User: The target is a bacterial toxin with this sequence: MKYEWDSEKNEWLKEERGISFEKILFHLARGDVWKLTDHPDQENYPGQRIYFVVVEDYIYLVPHVVEKDDIFLKTIIPSRKATQAYKKEQEG

The starting binder is this nanobody: QVQLVESGGGLVQPGGSLRLSCAASGFTFSSDAMTWVRQAPGKGPEWIAVIFSNGRTYRTDSTKGRFTISRDNAKNTLYLQMTSLKPEDTALYYCAKVNILLARIEYRGPGTQVTVSS

Predicted structure:
């Protein structure tokens, strides 16, 4: 399986958001996934799914496309809303 | 059919170096993400580093840059180069085949013991 992303986007993410696709993939490998959903707008983003990745108790949304055995990571979005929901679920 | 067999562990003095190897068979080694994980007695597993099929790597900050993951696809072998070893590095070290899409370990080896002691 090939893991691909836009290298300029990755540098922007490192600089502006302090996160990289490599760090996200490390947490994915560890199973630090709260959930995986289809993109809510399948009409405009058919086949796109979103990982909800846990990094240091914070949730990052990782939209991606899988084609055959290749995965293309689109971006990494920190989500305050998802983080709040995740933490509430952990409390029971 | 999938096999992962670690070697290269042993007893070493503080400050020493070891190179761990993981011989892989039964799958297309170059197409998979691979990781090294260690487990000390009474502690949970600690992920050390991962190498992806595109050759990129990520490693945990806890080893402070002393450990380097690499792979040789021609030999179907994963490596962990360990330097400046400390007593707290004492653990069972195992390699694992990771499915990134499913976010889980698919197979792991039995491990090789590393003991760092005077």
């Amino acid at each position: 399986m090939k893991y691909e992303w836009d290298s300029e986007k990755n540098e922007w993410l490192k600089e502006e958001r302090g996160i990289s696709f490599e760090k996200i993939l490390f947490h994915l490998a560890r199973g630090d996934v709260w959930k995986l959903t289809d993109h809510p707008d399948q009409e405009n983003y058919p086949g796109q799914r979103i990982y909800f990745v846990v990094v240091e108790d914070y949730i990052y949304l990782v939209p991606h496309v899988v084609e055959k055995d290749d995965i293309f990571l689109k971006t990494i979005i920190p989500s305050r809303k998802a983080t709040q929901a995740y933490k509430k679920e952990q409390e029971g | 059919q999938v096999q992962l067999v670690e070697s290269g562990g042993g007893l070493v003095q503080p400050g020493g170096s070891l190179r761990l190897s993981c011989a892989a068979s039964g799958f297309t080694f170059s197409s998979d993400a691979m990781t090294w994980v260690r487990q000390a007695p009474g502690k949970g597993p600690e992920w050390i580093a991962v190498i992806f099929s595109n050759g990129r790597t990520y490693r945990t900050d806890s080893t402070k840059g002393r450990f380097t993951i690499s792979r040789d696809n021609a030999k179907n072998t994963l490596y962990l180069q360990m330097t400046s070893l400390k007593p707290e590095d004492t653990a069972l070290y195992y390699c694992a085949k990771v499915n990134i899409l499913l976010a889980r370990i698919e197979y792991r080896g039995p491990g090789t013991q590393v003991t760092v002691s005077s």

How does it sit on the toxin?

Advisor: With each chain numbered sequentially, the nanobody's framework W47 and CDR2 residues V50, F52 and Y58 cover a helical patch spanning toxin E22 to R30, while R56 forms a salt bridge with E22. Nanobody S31, S53 and N54 hydrogen-bond to the toxin backbone at M1 or Y3. In CDR3, V98 and I100 meet toxin A29, and L101 reaches toxin M1 and Y51. All structures and binding outcomes here are predictions, with no measurements behind them.

User: What does S31D/R56L do to the nanobody? S31 shares a backbone hydrogen bond with toxin M1, and R56 lies against toxin W5 and E22.

Advisor: This mutant is expected to enhance affinity and becomes the reference, the best design so far, on which further substitutions are made and judged. D31 keeps the backbone bond, and L56 touches E22 without a salt bridge. Nanobody F52 gains toxin A29, while N54 loses its bond to toxin Y3. The salt bridge appears dispensable, though neither substitution can be credited alone.

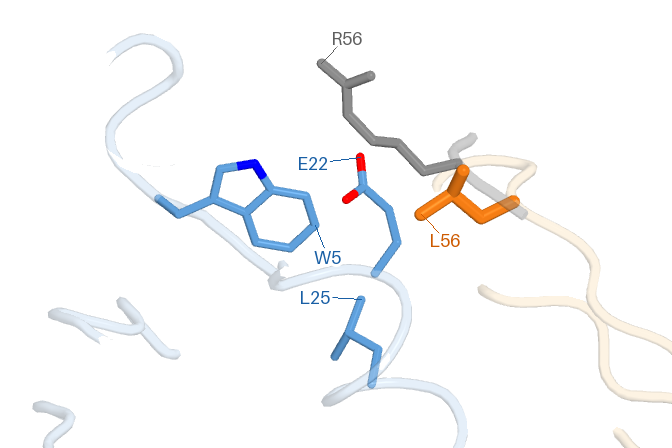
R56L beside toxin W5, E22 and L25, with the old side chain gray, the new one orange and toxin residues blue. Throughout, dashed lines are the polar contacts of just the one model drawn; the discussion ignores those that don't recur across predictions.

User: What about D31F/N54D/I105L? D31 bonds to toxin M1, N54 grazes toxin Y3, and I105 has no lasting contact.

Advisor: It is computed to be strongly unfavorable. No reliable binding arrangement emerges, so the contacts cannot identify a cause.

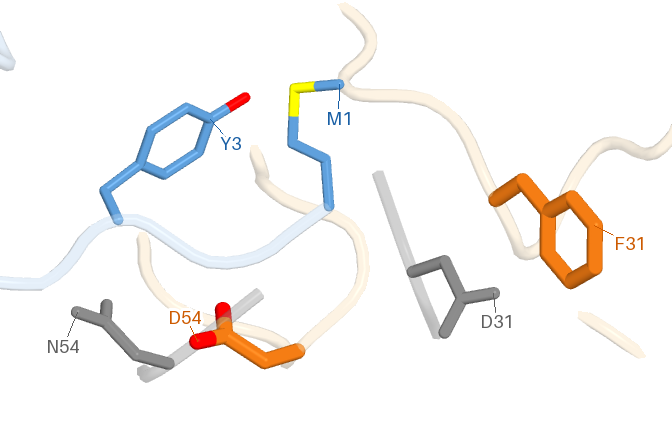
D31F and N54D near toxin M1 and Y3.

User: V98 rests on toxin A29. How does V98Y fare?

Advisor: It is expected to reduce affinity. Tyrosine keeps A29 and hydrogen-bonds to the backbone of toxin L28, but the nanobody shifts. Its I100 trades toxin L28 and A29 for M1, and L56 leaves toxin E22. In this setting, the rearrangement may cost more than the bond returns.

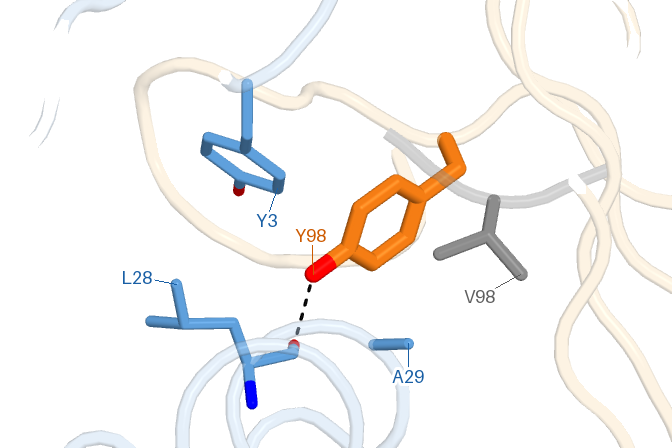
V98Y with toxin Y3, L28 and A29.

User: And N54V/Y58H/A103Y? N54 brushes toxin Y3, Y58 lies on toxin F26, and A103 meets toxin L28 and V33.

Advisor: A large reduction in affinity is expected, and the mutant cannot be placed with confidence. A smaller, more polar ring at 58 or crowding at 103 could be responsible, but their effects are not separated.

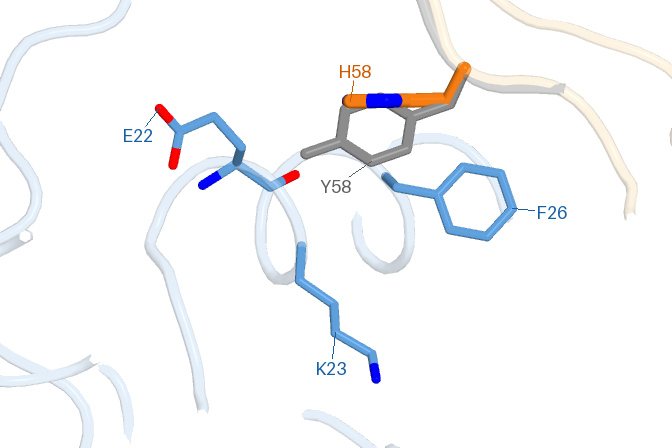
Y58H, overlaid on the reference pose, near toxin E22, K23 and F26.

User: S53 hydrogen-bonds to the backbone of toxin M1. What happens with S53M?

Advisor: The substitution is computed to be unfavorable. Methionine touches toxin M1 and Y3 but has no hydroxyl to make the bond. Added nonpolar contact seems a poor exchange for pairing with that backbone group.

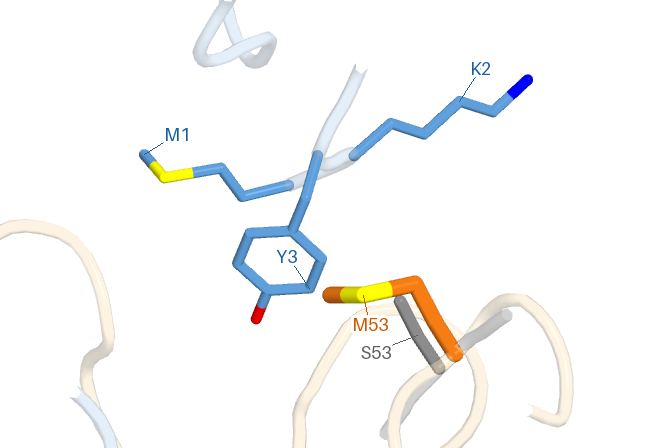
S53M beside toxin M1, K2 and Y3.

User: L101 touches toxin M1, and its backbone bonds to toxin Y51. What does L101P do?

Advisor: It is expected to enhance affinity and joins the reference. Proline preserves both interactions, and nanobody N54 settles against toxin Y3. Because proline restricts the backbone, it may hold CDR3 in a shape suited to binding.

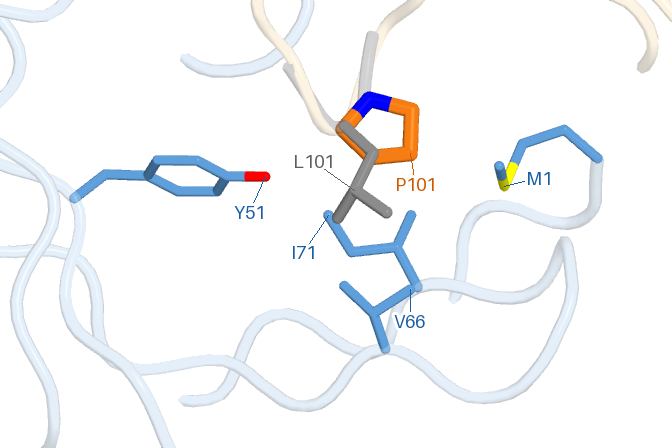
L101P among toxin M1, Y51, V66 and I71.

User: A33, in CDR1, only skims toxin Y3. What about A33L?

Advisor: This is computed to be strongly unfavorable. Leucine contacts toxin Y3 and L25, and new hydrogen bonds appear, but nanobody D31 and S53 both lose theirs to toxin M1. The extra bulk probably disturbs how the neighboring loops meet the toxin's N-terminus.

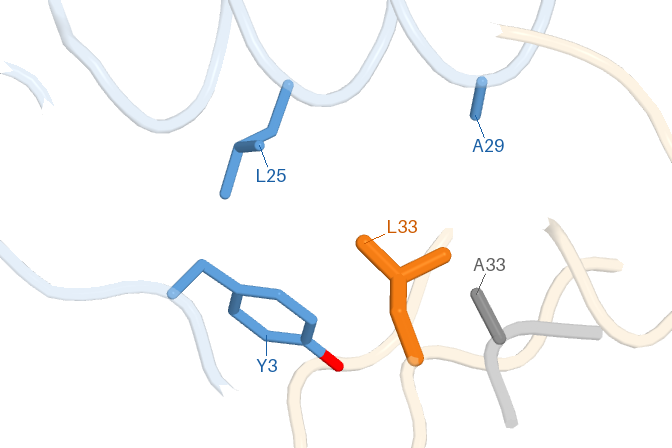
A33L with toxin Y3, L25 and A29.

User: How does A33L/V98Y/I100L compare? A33 grazes toxin Y3, V98 touches toxin A29, and I100 sits against toxin Y3, L28 and A29.

Advisor: It is expected to reduce affinity sharply. There is no dependable pose to interpret. A33L and V98Y have each been unfavorable alone, so this says little about I100L.

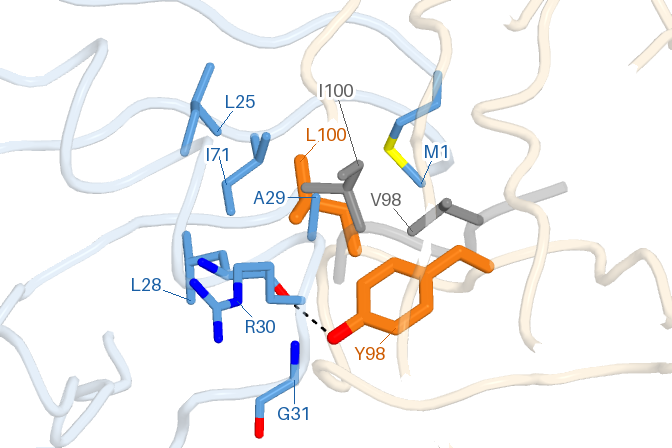
I100L and V98Y near toxin M1, L25, L28, A29 and I71.

User: L56 makes only glancing contact with toxin W5, E22 and L25. What comes of L56T?

Advisor: The computed effect is strongly unfavorable. Threonine touches E22, and nanobody Y58 and T60 gain helix contacts, but F52, N54 and A103 lose toxin A29, Y3 and L28, respectively. A short, beta-branched side chain may alter CDR2 in a way that the longer leucine and arginine do not.

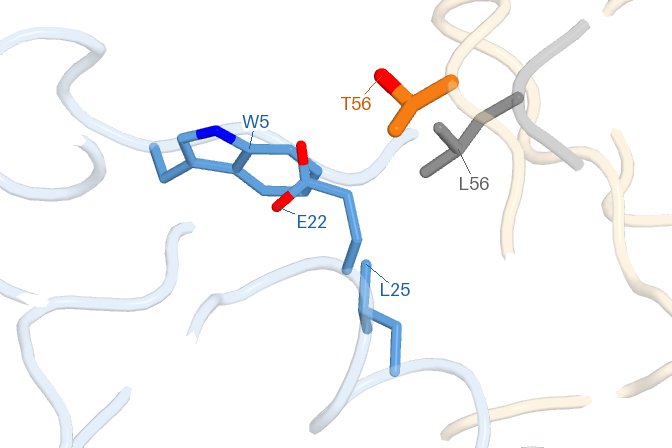
L56T beside toxin W5, E22 and L25.

User: And A33L/I100L, with A33 close to toxin Y3 and I100 on toxin Y3, L28 and A29?

Advisor: The pair is expected to reduce affinity greatly. L33 touches Y3, while L100 exchanges A29 for toxin L25 and gains a backbone bond to toxin Y51. Nanobody D31 and S53 lose their bonds to toxin M1, as with A33L alone, which points toward position 33.

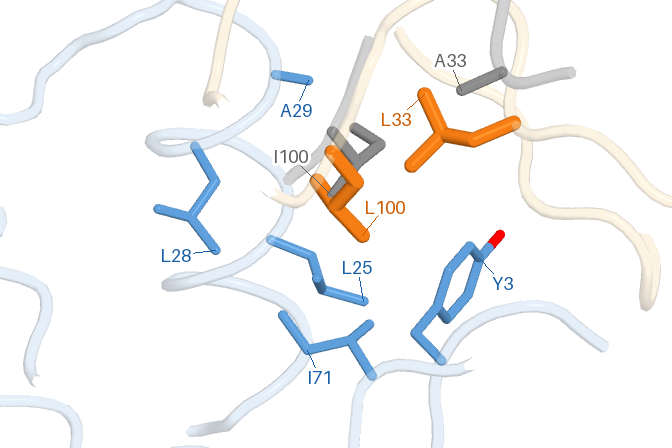
I100L and A33L with toxin Y3, L25, L28, A29 and I71.

User: P101 touches toxin M1 and bonds to toxin Y51, while R104 brushes toxin L28. What does P101W/R104L do?

Advisor: It is computed to be highly unfavorable, with no trustworthy placement on the toxin. Tryptophan adds bulk and removes proline's constraint, while leucine removes a charge. Either could unsettle CDR3.

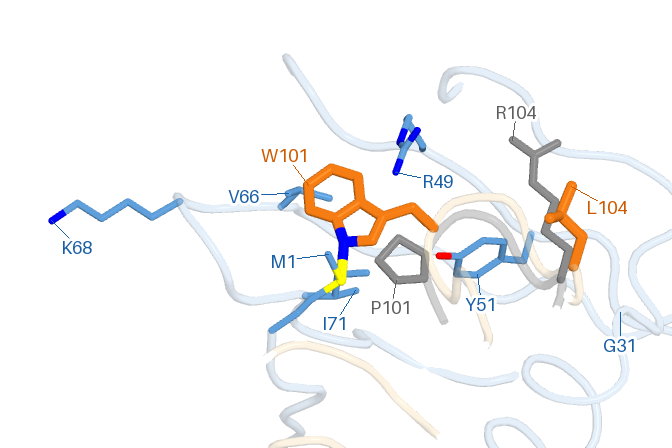
P101W and R104L near toxin M1, G31, Y51, V66 and I71.

User: What about F52E/N54Y/V98A? F52 covers toxin Y3, L25 and A29, with N54 also on Y3 and V98 on A29.

Advisor: Affinity is expected to be much reduced, and the binding geometry is unresolved. Putting a carboxylate against that largely nonpolar patch is a plausible cause, although the other substitutions may contribute.

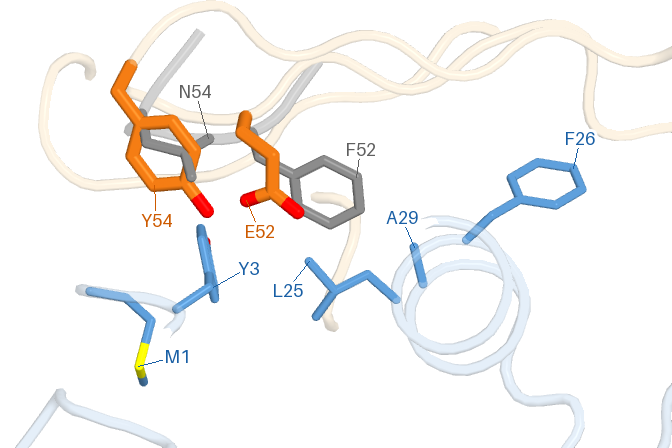
F52E and N54Y, overlaid on the reference pose, with toxin M1, Y3, L25, F26 and A29.

User: How does D31Y/V98Y/E106D fare? D31 bonds to toxin M1, V98 touches toxin A29, and E106 has no persistent partner.

Advisor: This mutant is computed to be favorable and becomes the reference. Y31 keeps the backbone bond, lies against toxin M1 and D69, and bonds to the D69 backbone. Y98 touches toxin Y3 and A29 and bonds to Y3 and the L28 backbone, while D106 stays unengaged. The nanobody shifts, moving I100 from toxin L28 and A29 to M1. Since V98Y alone is unfavorable in an earlier reference, its effect may depend on its neighbors, or the accompanying substitutions may outweigh it.

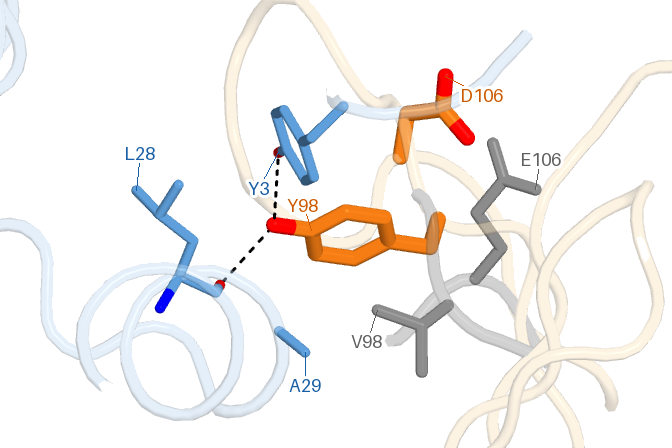
V98Y and E106D, shown with toxin Y3, L28 and A29.

User: S53 now grazes toxin M1, N54 touches toxin K2, and A103 meets toxin Y51. What about S53Y/N54Q/A103M?

Advisor: It is expected to reduce affinity substantially. No convincing complex is predicted. Every substitution enlarges a side chain at the interface, so crowding is possible, but unconfirmed.

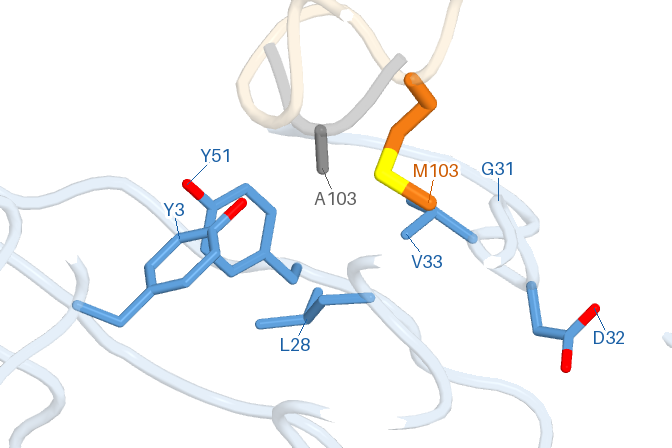
A103M, overlaid on the reference pose, near toxin Y3, L28, V33 and Y51.

User: In this reference, A33 has no stable toxin contact. What does A33L do here?

Advisor: It is again computed to be strongly unfavorable, this time without a reliable pose. Even when it touches little, position 33 seems to need a small side chain.

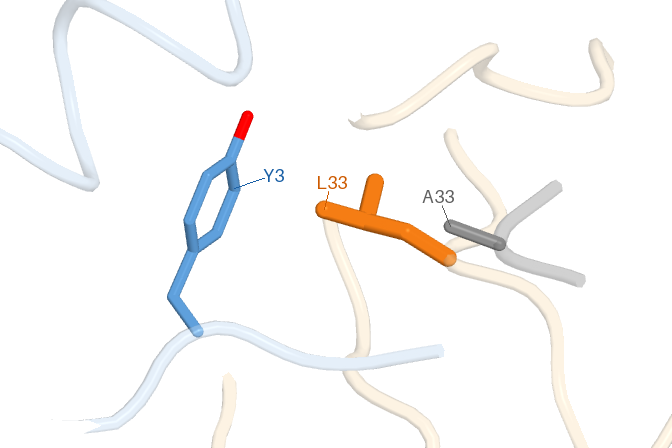
A33L near toxin Y3.

User: And Y98F/I100T? Y98 touches toxin Y3 and A29 and bonds to Y3 and L28. I100 contacts toxin M1, K2, Y3 and I71, with backbone bonds to Y3 and Y51.

Advisor: Enhanced affinity is expected, and both substitutions enter the reference. F98 keeps the ring contacts without the hydrogen bonds. T100 loses I71 but retains the rest, and nanobody A103 moves from toxin Y51 to L28. The tyrosine hydroxyl appears unnecessary, though the contacts do not clearly explain the gain or assign it to either substitution.

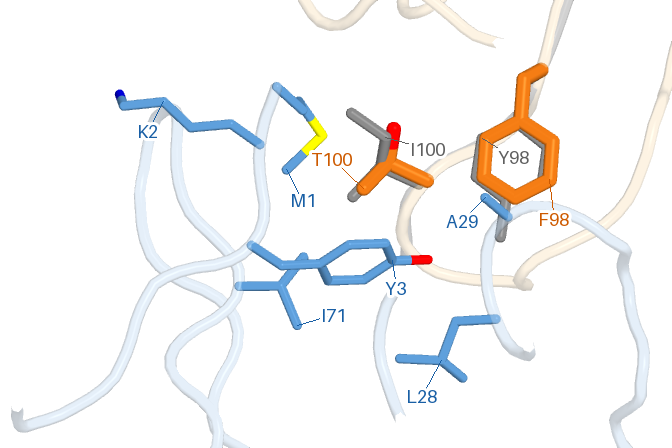
I100T and Y98F with toxin M1, K2, Y3, L28, A29 and I71.

User: What happens with T100L/P101L/R104K? T100 lies along toxin M1 to Y3, P101 touches toxin M1 and I71, both bond to toxin Y51, and R104 has no regular contact.

Advisor: The mutant is computed to be strongly unfavorable. L100 keeps threonine's contacts, L101 adds toxin V66 and a backbone bond to toxin R49, and K104 remains free. However, nanobody F98 loses toxin Y3, and A103 loses toxin L28. Giving up proline's rigidity may contribute, consistent with the L101P result.

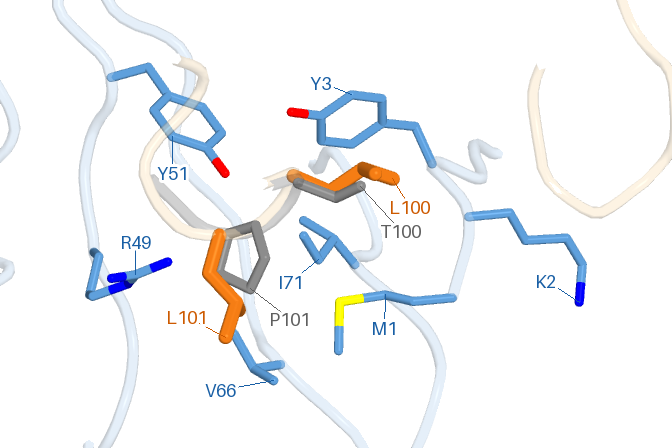
T100L and P101L among toxin M1, Y3, R49, Y51, V66 and I71.

User: What about A33L/F98Y? A33 has no steady partner, and F98 rests on toxin Y3 and A29.

Advisor: It is expected to reduce affinity markedly, so the reference stands. L33 only skims Y3 and A29. Y98 bonds to the backbone of toxin L28 and A29, while nanobody N54 and T100 lose toxin K2. A33L is the likelier cause, as every mutant carrying it fares poorly.

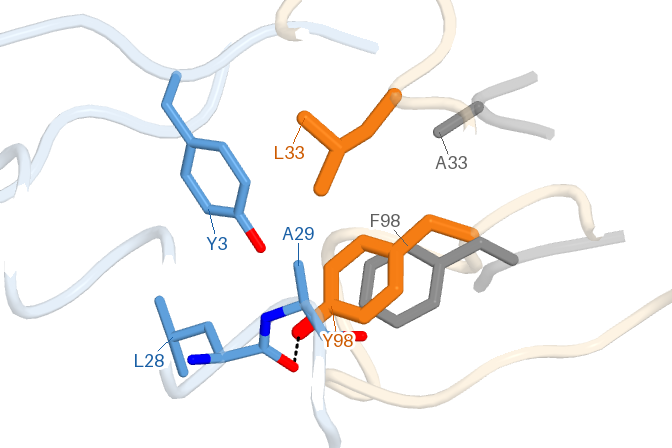
F98Y and A33L beside toxin Y3, L28 and A29.

User: Which design is best overall?

Advisor: The nanobody carrying S31Y/R56L/V98F/I100T/L101P/E106D. Together these substitutions are expected to enhance affinity greatly over the start, and the interface is predicted with confidence.

Its sequence is: QVQLVESGGGLVQPGGSLRLSCAASGFTFSYDAMTWVRQAPGKGPEWIAVIFSNGLTYRTDSTKGRFTISRDNAKNTLYLQMTSLKPEDTALYYCAKFNTPLARIDYRGPGTQVTVSS

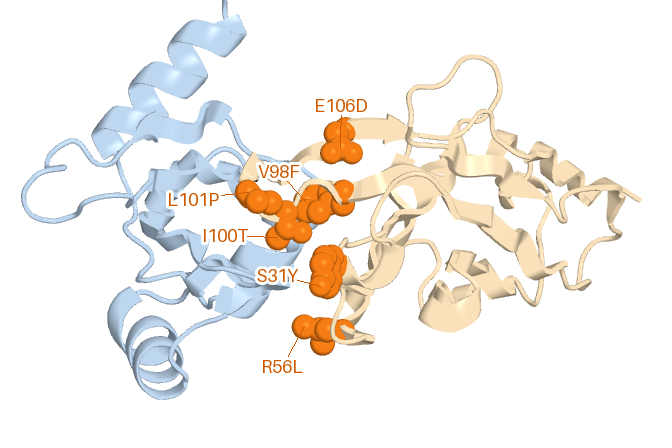
The whole final complex, with the toxin pale blue, the nanobody pale orange and side chains that differ from the start as orange spheres.

User: What does this toxin want from a binder?

Advisor: The predictions favor aromatic and nonpolar cover over toxin Y3, L25, F26 and A29, supplied by nanobody W47, V50, F52, Y58 and F98. They also favor hydrogen bonds around the toxin's N-terminus: the nanobody backbone at 31 and serine at 53 engage toxin M1, while the backbone at 100 and 101 engages toxin Y51, with 100 also bonding to Y3. Proline is preferred to leucine at nanobody position 101, and leucine to threonine at 56. Nanobody Y31, F98, T100 and D106 are supported only in combination.

The predictions argue against leucine at 33 and against trading the hydroxyl at 53 for methionine. Less certainly, because those substitutions come in groups, they disfavor a negative charge at 52 and bulk at 103. Extra contacts alone are a poor guide, since several mutants gain them while disturbing existing ones and are computed to be unfavorable.